# Mutations in a helical minibinder against an S1 motif protein

An arginine stood out at the binding site, on a strand next to an aspartate and a lysine, with its long cationic side chain turned toward the binder. The target was an S1 motif domain-containing protein from Porticoccus sp., possibly a single domain of it, and the binder was an 80-residue miniprotein.

Target sequence: MSDISAQELKTTTIHIPSKDIYRTKDIDGLIKFTLKKQIENVCGKYGYVLEDSVSIVKRSIGKIVTHNGISNIEYNITYKMDSIYPCKGDIYEAVVDSITKMGLISYLKLESDKFNSVKESPILIIVPQMYLDKDLDSYVKNQKIKIEVLDKRVKYRAKQIQVVGKIV

Starting binder sequence: MSKKKRKEKRRRRVEEELEELEDFFFRRLERMLELLLLRMQEGGGEEDEEEALREFLEEIFDEFDFYLEQRDKNEKKEKQ

Structure prediction before any mutation:
Amino acid sequence: MSDISAQELKTTTIHIPSKDIYRTKDIDGLIKFTLKKQIENVCGKYGYVLEDSVSIVKRSIGKIVTHNGISNIEYNITYKMDSIYPCKGDIYEAVVDSITKMGLISYLKLESDKFNSVKESPILIIVPQMYLDKDLDSYVKNQKIKIEVLDKRVKYRAKQIQVVGKIV
Amino acid sequence: MSKKKRKEKRRRRVEEELEELEDFFFRRLERMLELLLLRMQEGGGEEDEEEALREFLEEIFDEFDFYLEQRDKNEKKEKQ
Repeated sequence: MSDISAQELKTTTIHIPSKDIYRTKDIDGLIKFTLKKQIENVCGKYGYVLEDSVSIVKRSIGKIVTHNGISNIEYNITYKMDSIYPCKGDIYEAVVDSITKMGLISYLKLESDKFNSVKESPILIIVPQMYLDKDLDSYVKNQKIKIEVLDKRVKYRAKQIQVVGKIV
Repeated sequence: MSKKKRKEKRRRRVEEELEELEDFFFRRLERMLELLLLRMQEGGGEEDEEEALREFLEEIFDEFDFYLEQRDKNEKKEKQ
């Protein structure tokens, strides 16, 4: 579990309505909240960003940008976040959700209480029948399996990374 | 037919549809594997074999996506 995620340093640009900046007593808190809403618990270009992992390292002083009469403050943000990015050959422990004629549908179970089902997990793990080491009927729901990543699919803004694996 | 009996008949029909879908995709997986092995035997080189494997895995992703979509749709029907 300990090395499944990695901490990343990234830079991005965000826009916050000027009225929201005026109304807040905690600009840095509003910036952090805005950024977390945009990137946590979804897939980005380089992986799934874990909940409560975003922290701001630095920000610009802000720039007023007006478009169609609407005023925003533009910030350039440097931040840290933790992400999961499966690579071919990685070994994961997964939990079987269901057994189908096509193979196993499973998910990565993290030590958090938040990732206890196939729909809540950041990683959906598919094991086609040809990559099983036993007869299909020997597997049961909630069984722990060990898989090697063969490939992954990361779609922008998806709630899960998809993985095809083989039993090891 | 009572409300309870109609719900059970609908549930049974949904289960049959999912089983038929699983049978369909399993046979398709078998055909895709056969085609992959044939393409690898043609000796098109390492680059061509990697492309064939990539295409095979993309089809697997697509099949399971479709299956999961149908399963979610059918779970909603069972709640009616």

All structures and binding effects described here were predicted by computation, and none was measured.

The arginine was target R153. The site also included strands bearing I105, L124, I126 and V164, and loops bearing K101, M102, M130 and Y131. Binder helix 1 lay mainly against the loops, while helix 2 crossed the strands. All mutations were in the binder, and each design was built from and compared with the reference, meaning the best design up to that point.

## Design 1: D23E, L68M, R71K

With D23E, L68M and R71K, predicted binding was reduced relative to the starting design. In helix 1, E23 kept the salt bridge to target K101. In helix 2, M68 lay against target I105 and L124, as the leucine had. K71 retained the hydrogen bond to target S98 but lost the salt bridge to D97.

Arginine's broad guanidinium group can serve neighboring partners more readily than lysine's single amine. The lost bridge was thus a plausible cause, although R71K was not tested alone.

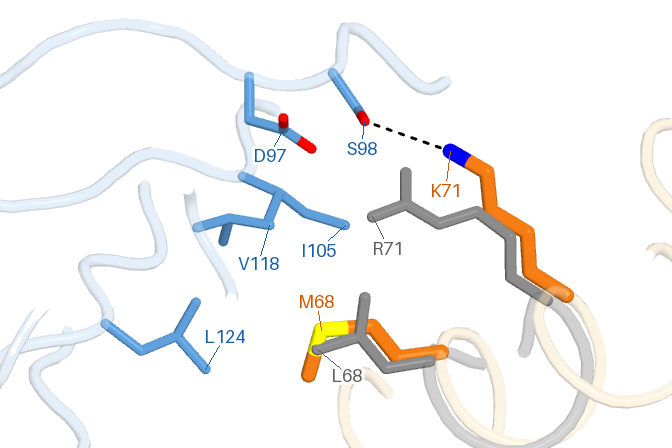
R71K and L68M near target D97, S98, I105 and L124, with old side chains in gray, new ones in orange and target residues in blue. These views use one predicted model apiece and draw its polar contacts as dashes; the description keeps to bonds found in a majority of the models.

## Design 2: F26Q, I60T, D65L

Predicted affinity decreased sharply when F26Q, I60T and D65L were combined, and the binder could not be placed reliably. In the reference, F26 of helix 1 rested against target K101 and Q129. In helix 2, I60 covered target P128, and D65 formed salt bridges with R153 and K155 and a hydrogen bond with Q162.

The mutations put polar groups at two nonpolar positions and a hydrocarbon at a polar one. Any of these mismatches could have contributed. The starting design remained the reference.

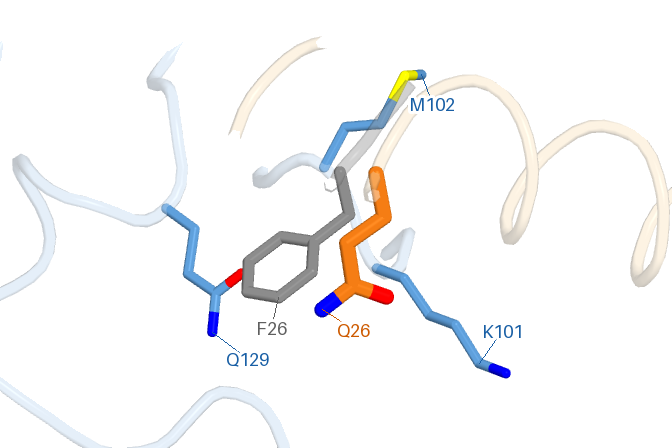
F26Q beside target K101, M102 and Q129.

## Design 3: E58D

E58D left predicted binding essentially unchanged. Glutamate at this helix 2 position had formed a salt bridge with target R153. The shorter aspartate kept that bridge and added a hydrogen bond involving the backbone, but its carboxylate also sat near the like charge of target D151. The added attraction and repulsion may have canceled. The mutation was not adopted at this stage.

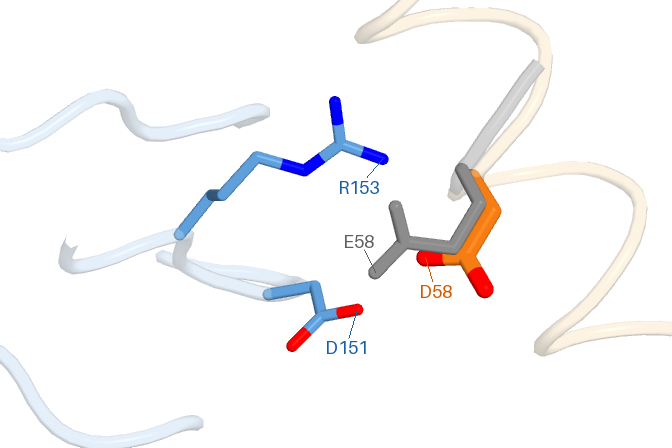
E58D with target D151 and R153.

## Design 4: D23L

D23L had no appreciable effect on predicted affinity and was not kept. The aspartate in helix 1 had paired with target K101, whereas the leucine only grazed that lysine. This suggested that the salt bridge contributed little, as is common for exposed ion pairs that compete with water.

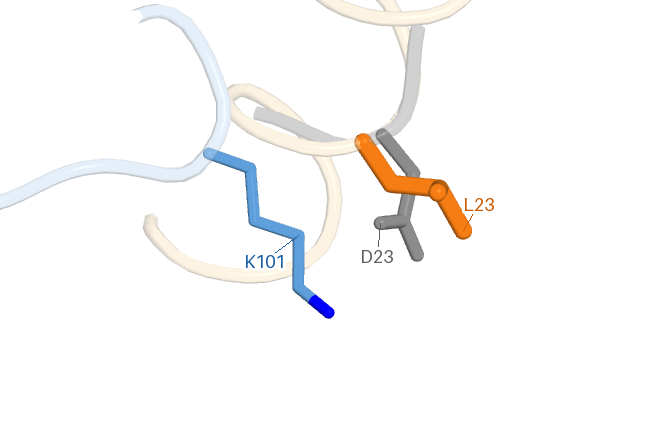
D23L next to target K101.

## Design 5: E22I, L29V, Y67I

The combination of E22I, L29V and Y67I greatly reduced predicted binding, leaving no dependable model of the complex. E22 had lain against target T100 and hydrogen bonded to the K101 backbone, and L29 had touched M130. From helix 2, Y67 had covered target T100, M102 and I105.

Isoleucine offers neither a side-chain hydrogen bond nor a broad aromatic face, and valine has less reach than leucine. All three replacements were also β-branched, which tends to disfavor helices. The individual effects could not be separated, and the set was discarded.

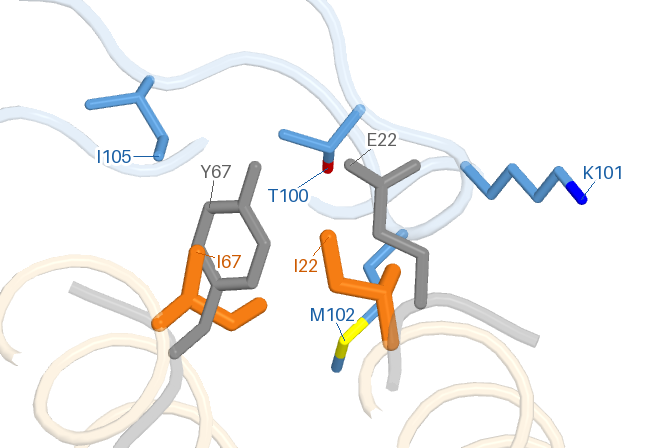
E22I and Y67I around target T100, K101, M102 and I105.

## Design 6: L57F, R71N, D72P

L57F, R71N and D72P together decreased predicted affinity, so the reference stood. L57 in helix 2 had contacted target D151, and the larger phenylalanine additionally reached Y131, L150 and V164. Farther along the helix, N71 lost the arginine's links to target D97 and S98, and P72 lost the salt bridge to K119.

Those losses, perhaps with distortion of the helix by proline, probably outweighed any gain from the ring. The effect of L57F itself remained unknown.

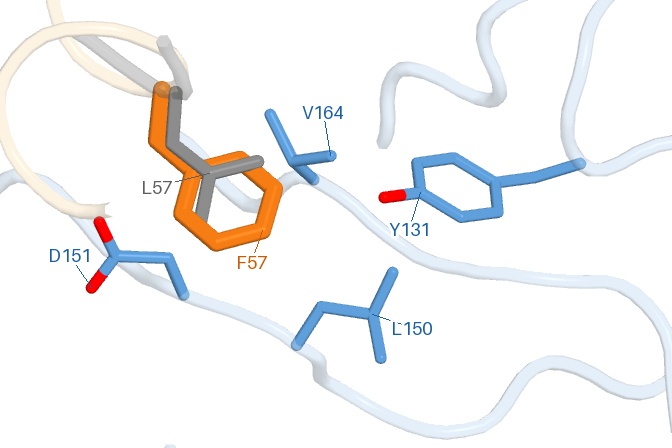
L57F among target Y131, L150, D151 and V164.

## Design 7: L57P

L57P alone caused a large reduction in predicted binding and was rejected. The leucine had rested against target D151, but the proline variant had no well-defined bound position. Proline lacks the backbone amide hydrogen needed within a helix. A disturbance of helix 2, about one turn before binder I60 and F61, therefore seemed a likelier cause than the lost side-chain contact.

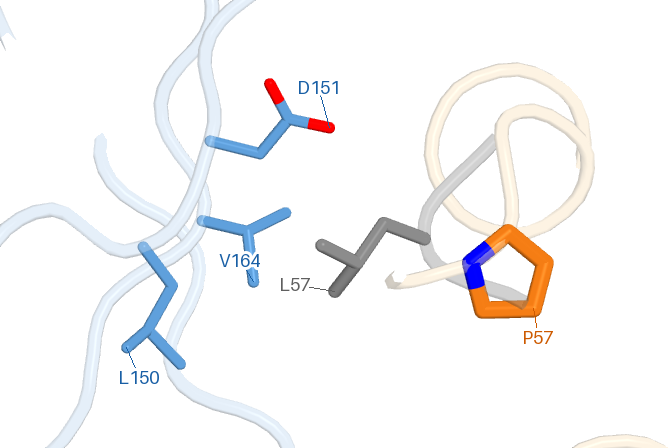
L57P near target L150, D151 and V164.

## Design 8: F61D

Predicted affinity fell steeply with F61D, and the binder's placement became uncertain. F61 projected from the middle of helix 2 onto two target strands, contacting D151, K152 and R153 on one and Q162, V163 and V164 on the other.

Although several of these residues are charged or polar, their backbones and aliphatic segments can support an aromatic ring. Aspartate probably left this surface uncovered while bringing a negative charge close to D151. It was not retained.

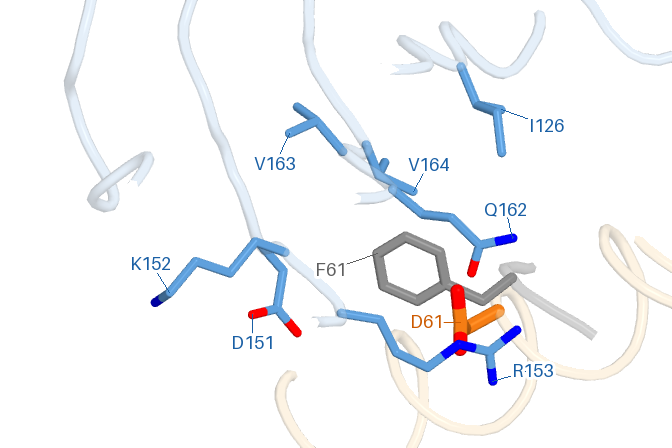
F61D, laid onto the earlier design's pose, with target D151, K152, R153, Q162, V163 and V164.

## Design 9: E22A, L33I, L57Q

For E22A, L33I and L57Q, predicted binding was much reduced, and no trustworthy complex emerged. Alanine removed the side chain that had met target T100 and hydrogen bonded to the K101 backbone. Isoleucine altered the shape of the helix 1 residue touching target M130. Glutamine placed a polar amide where leucine had adjoined target D151, near the nonpolar L150 and V164.

Small losses at separate parts of the interface may have added up, but no single mutation could be blamed. None was carried forward.

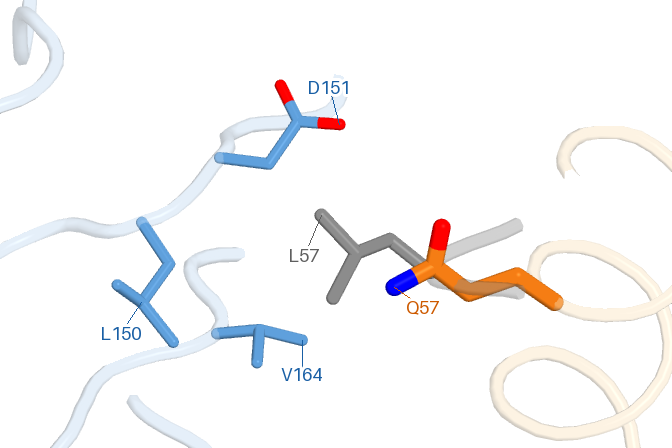
L57Q, laid onto the earlier design's pose, beside target L150, D151 and V164.

## Design 10: F61E

F61E greatly decreased predicted affinity and was also dropped. As with aspartate, no reliable binding arrangement was found. Glutamate's extra methylene evidently did not replace the ring's coverage of the target strands around R153 and V164, despite the nearby positive charges. Both acids pointed to a need for nonpolar bulk at binder position 61, although other hydrophobic residues were not tried.

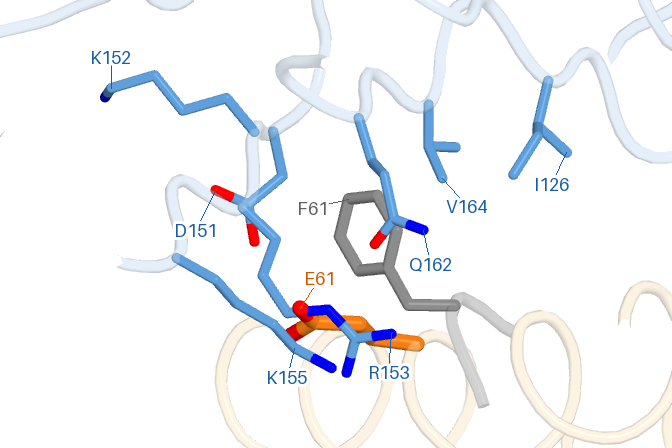
F61E, laid onto the earlier design's pose, with target I126, D151, R153, Q162 and V164.

## Design 11: F26N, F64Y, Y67D

Introducing F26N, F64Y and Y67D strongly reduced predicted binding, and the complex could not be modelled with confidence. In the reference, F26 met target K101 and Q129, F64 covered M102, I105 and I126, and Y67 covered T100, M102 and I105.

Two rings were replaced by short polar side chains, and the third gained a hydroxyl in a nonpolar setting. Together these changes probably disrupted the aromatic cluster around target M102, though their shares were unresolved. The reference was still the starting design.

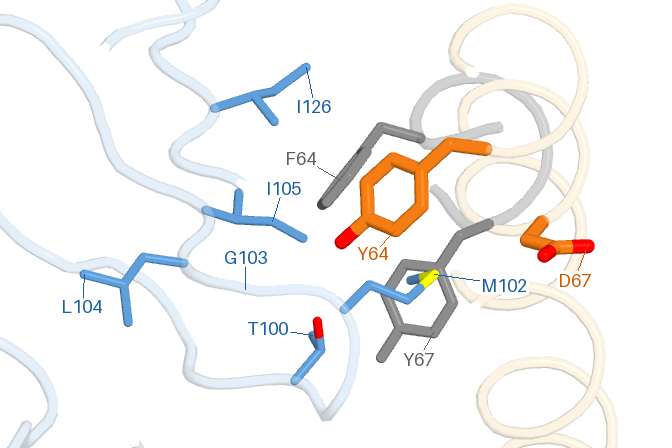
F64Y and Y67D, laid onto the earlier design's pose, near target T100, M102, I105 and I126.

## Design 12: E22Q, E58D, I60V

With E22Q, E58D and I60V, predicted binding was improved. Q22 kept the contact with target T100 and the hydrogen bond to the K101 backbone, and now also lay against K101. D58 preserved the salt bridge to target R153, again close to D151. V60 stayed on target P128 and added V164.

Unmutated binder residues gained contacts too: F26 with target M102, F56 with Y131, and F64 with G103. This suggested a closer overall fit. Because E58D alone had been neutral, E22Q, I60V or the combination was the likelier source. All three mutations entered the new reference.

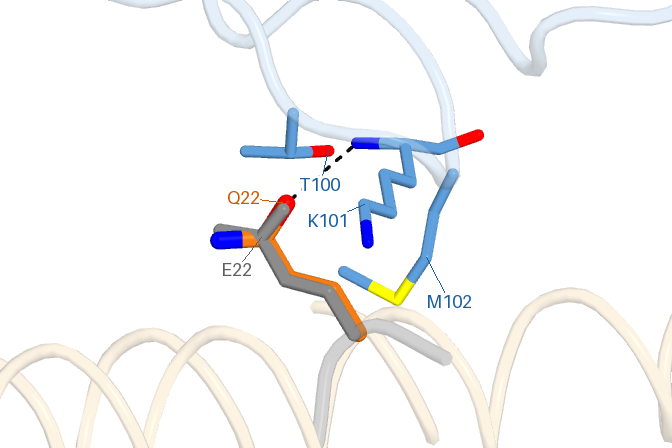
E22Q alongside target T100, K101 and M102.

## Design 13: L33Y

L33Y increased predicted affinity over design 12. The leucine in helix 1 had touched only target M130, whereas the tyrosine spanned both M130 and Y131. A larger aromatic side chain plausibly suited this loop, since rings associate well with methionine and with other rings.

Elsewhere, binder L57 moved its contact from target D151 to L150, a better nonpolar match, and binder D65 lost its salt bridge to R153. This design became the reference.

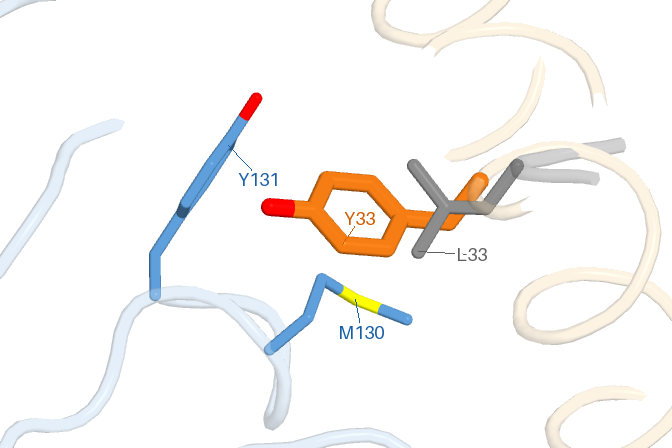
L33Y against target M130 and Y131.

## Design 14: E50R

E50R produced a large decrease in predicted affinity and was not adopted. Neither glutamate nor arginine at this helix 2 position made a persistent target contact, yet the binder shifted. Q22 lost its contact with target T100 and its hydrogen bond to the K101 backbone, and D23 lost its salt bridge to K101. Binder F26, L29 and E30 instead gained contacts with target T100, M102 and K101, respectively.

Local contacts did not explain the shift. Charge reversal may have acted indirectly, through the binder's own structure or its attraction to a site rich in basic residues.

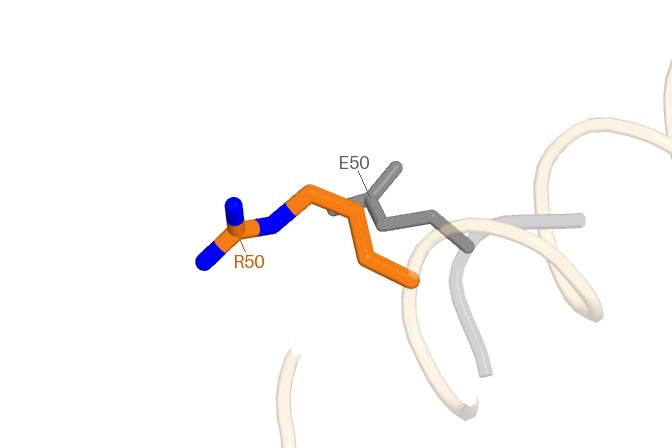
E50R, with the old binder laid onto the new pose and no target residue close enough to draw.

## Design 15: L35K

Predicted binding was about the same after L35K. This helix 1 position stayed clear of the target with either side chain, and the helix-compatible lysine was apparently accommodated. Design 13 remained the reference.

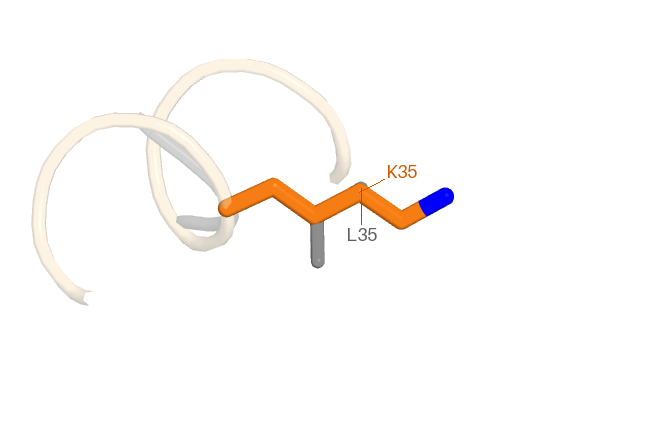
L35K, with no target residue near enough to be shown.

## Design 16: D65N

With D65N, predicted affinity was effectively unchanged, and the mutation was not kept. Asparagine preserved the hydrogen bond from helix 2 to target Q162, and binder F64 gained a contact with P128. D65 no longer paired with target R153 in the reference, which may explain why its charge was dispensable.

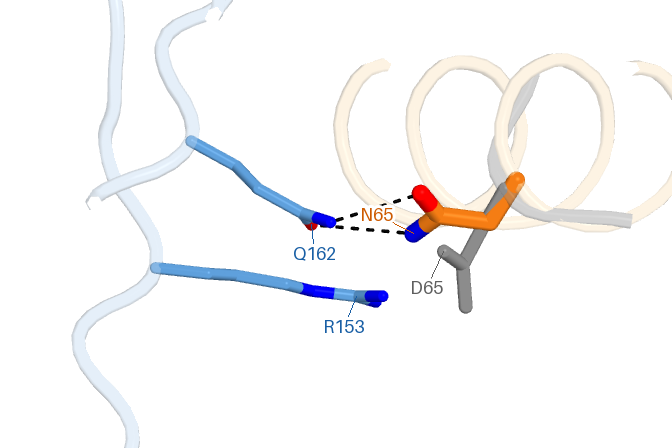
D65N with target R153 and Q162.

## Final design

Design 13 was the best overall, carrying E22Q, L33Y, E58D and I60V. Its predicted binding was greatly improved over the starting design, and its interface was modelled with high confidence.

Final binder sequence: MSKKKRKEKRRRRVEEELEELQDFFFRRLERMYELLLLRMQEGGGEEDEEEALREFLDEVFDEFDFYLEQRDKNEKKEKQ

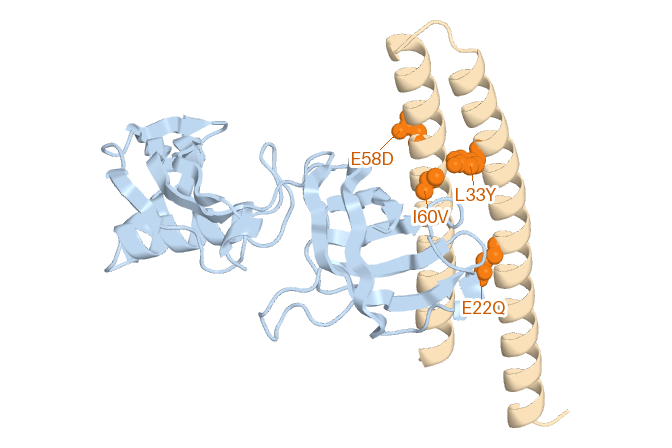
The final complex, with the target in pale blue, the binder in pale orange and side chains differing from the start as orange spheres.

## What the target wants from a binder

The predictions favored an aromatic core. The clearest single-mutation evidence supported binder F61 on the strands around target R153 and V164, and Y33 on target M130 and Y131. Binder F26, F64 and Y67 surrounded target M102, but were changed only in combinations. Nonpolar L57, V60 and L68 covered target L150, P128 and V164, and I105 and L124, respectively.

Around this core, the favored design used binder Q22 to hydrogen bond to the target K101 backbone, acids at 58 and 62 for R153, R71 for D97 and S98, and acids at 72 and 75 for K119. Charge appeared optional at binder position 23, and at 65 when the hydrogen bond to target Q162 was kept.

The predictions disfavored acids at binder position 61, proline within helix 2 and, less conclusively, small polar replacements for the other interface rings. They also disfavored arginine at position 50, even though that residue lay outside the interface.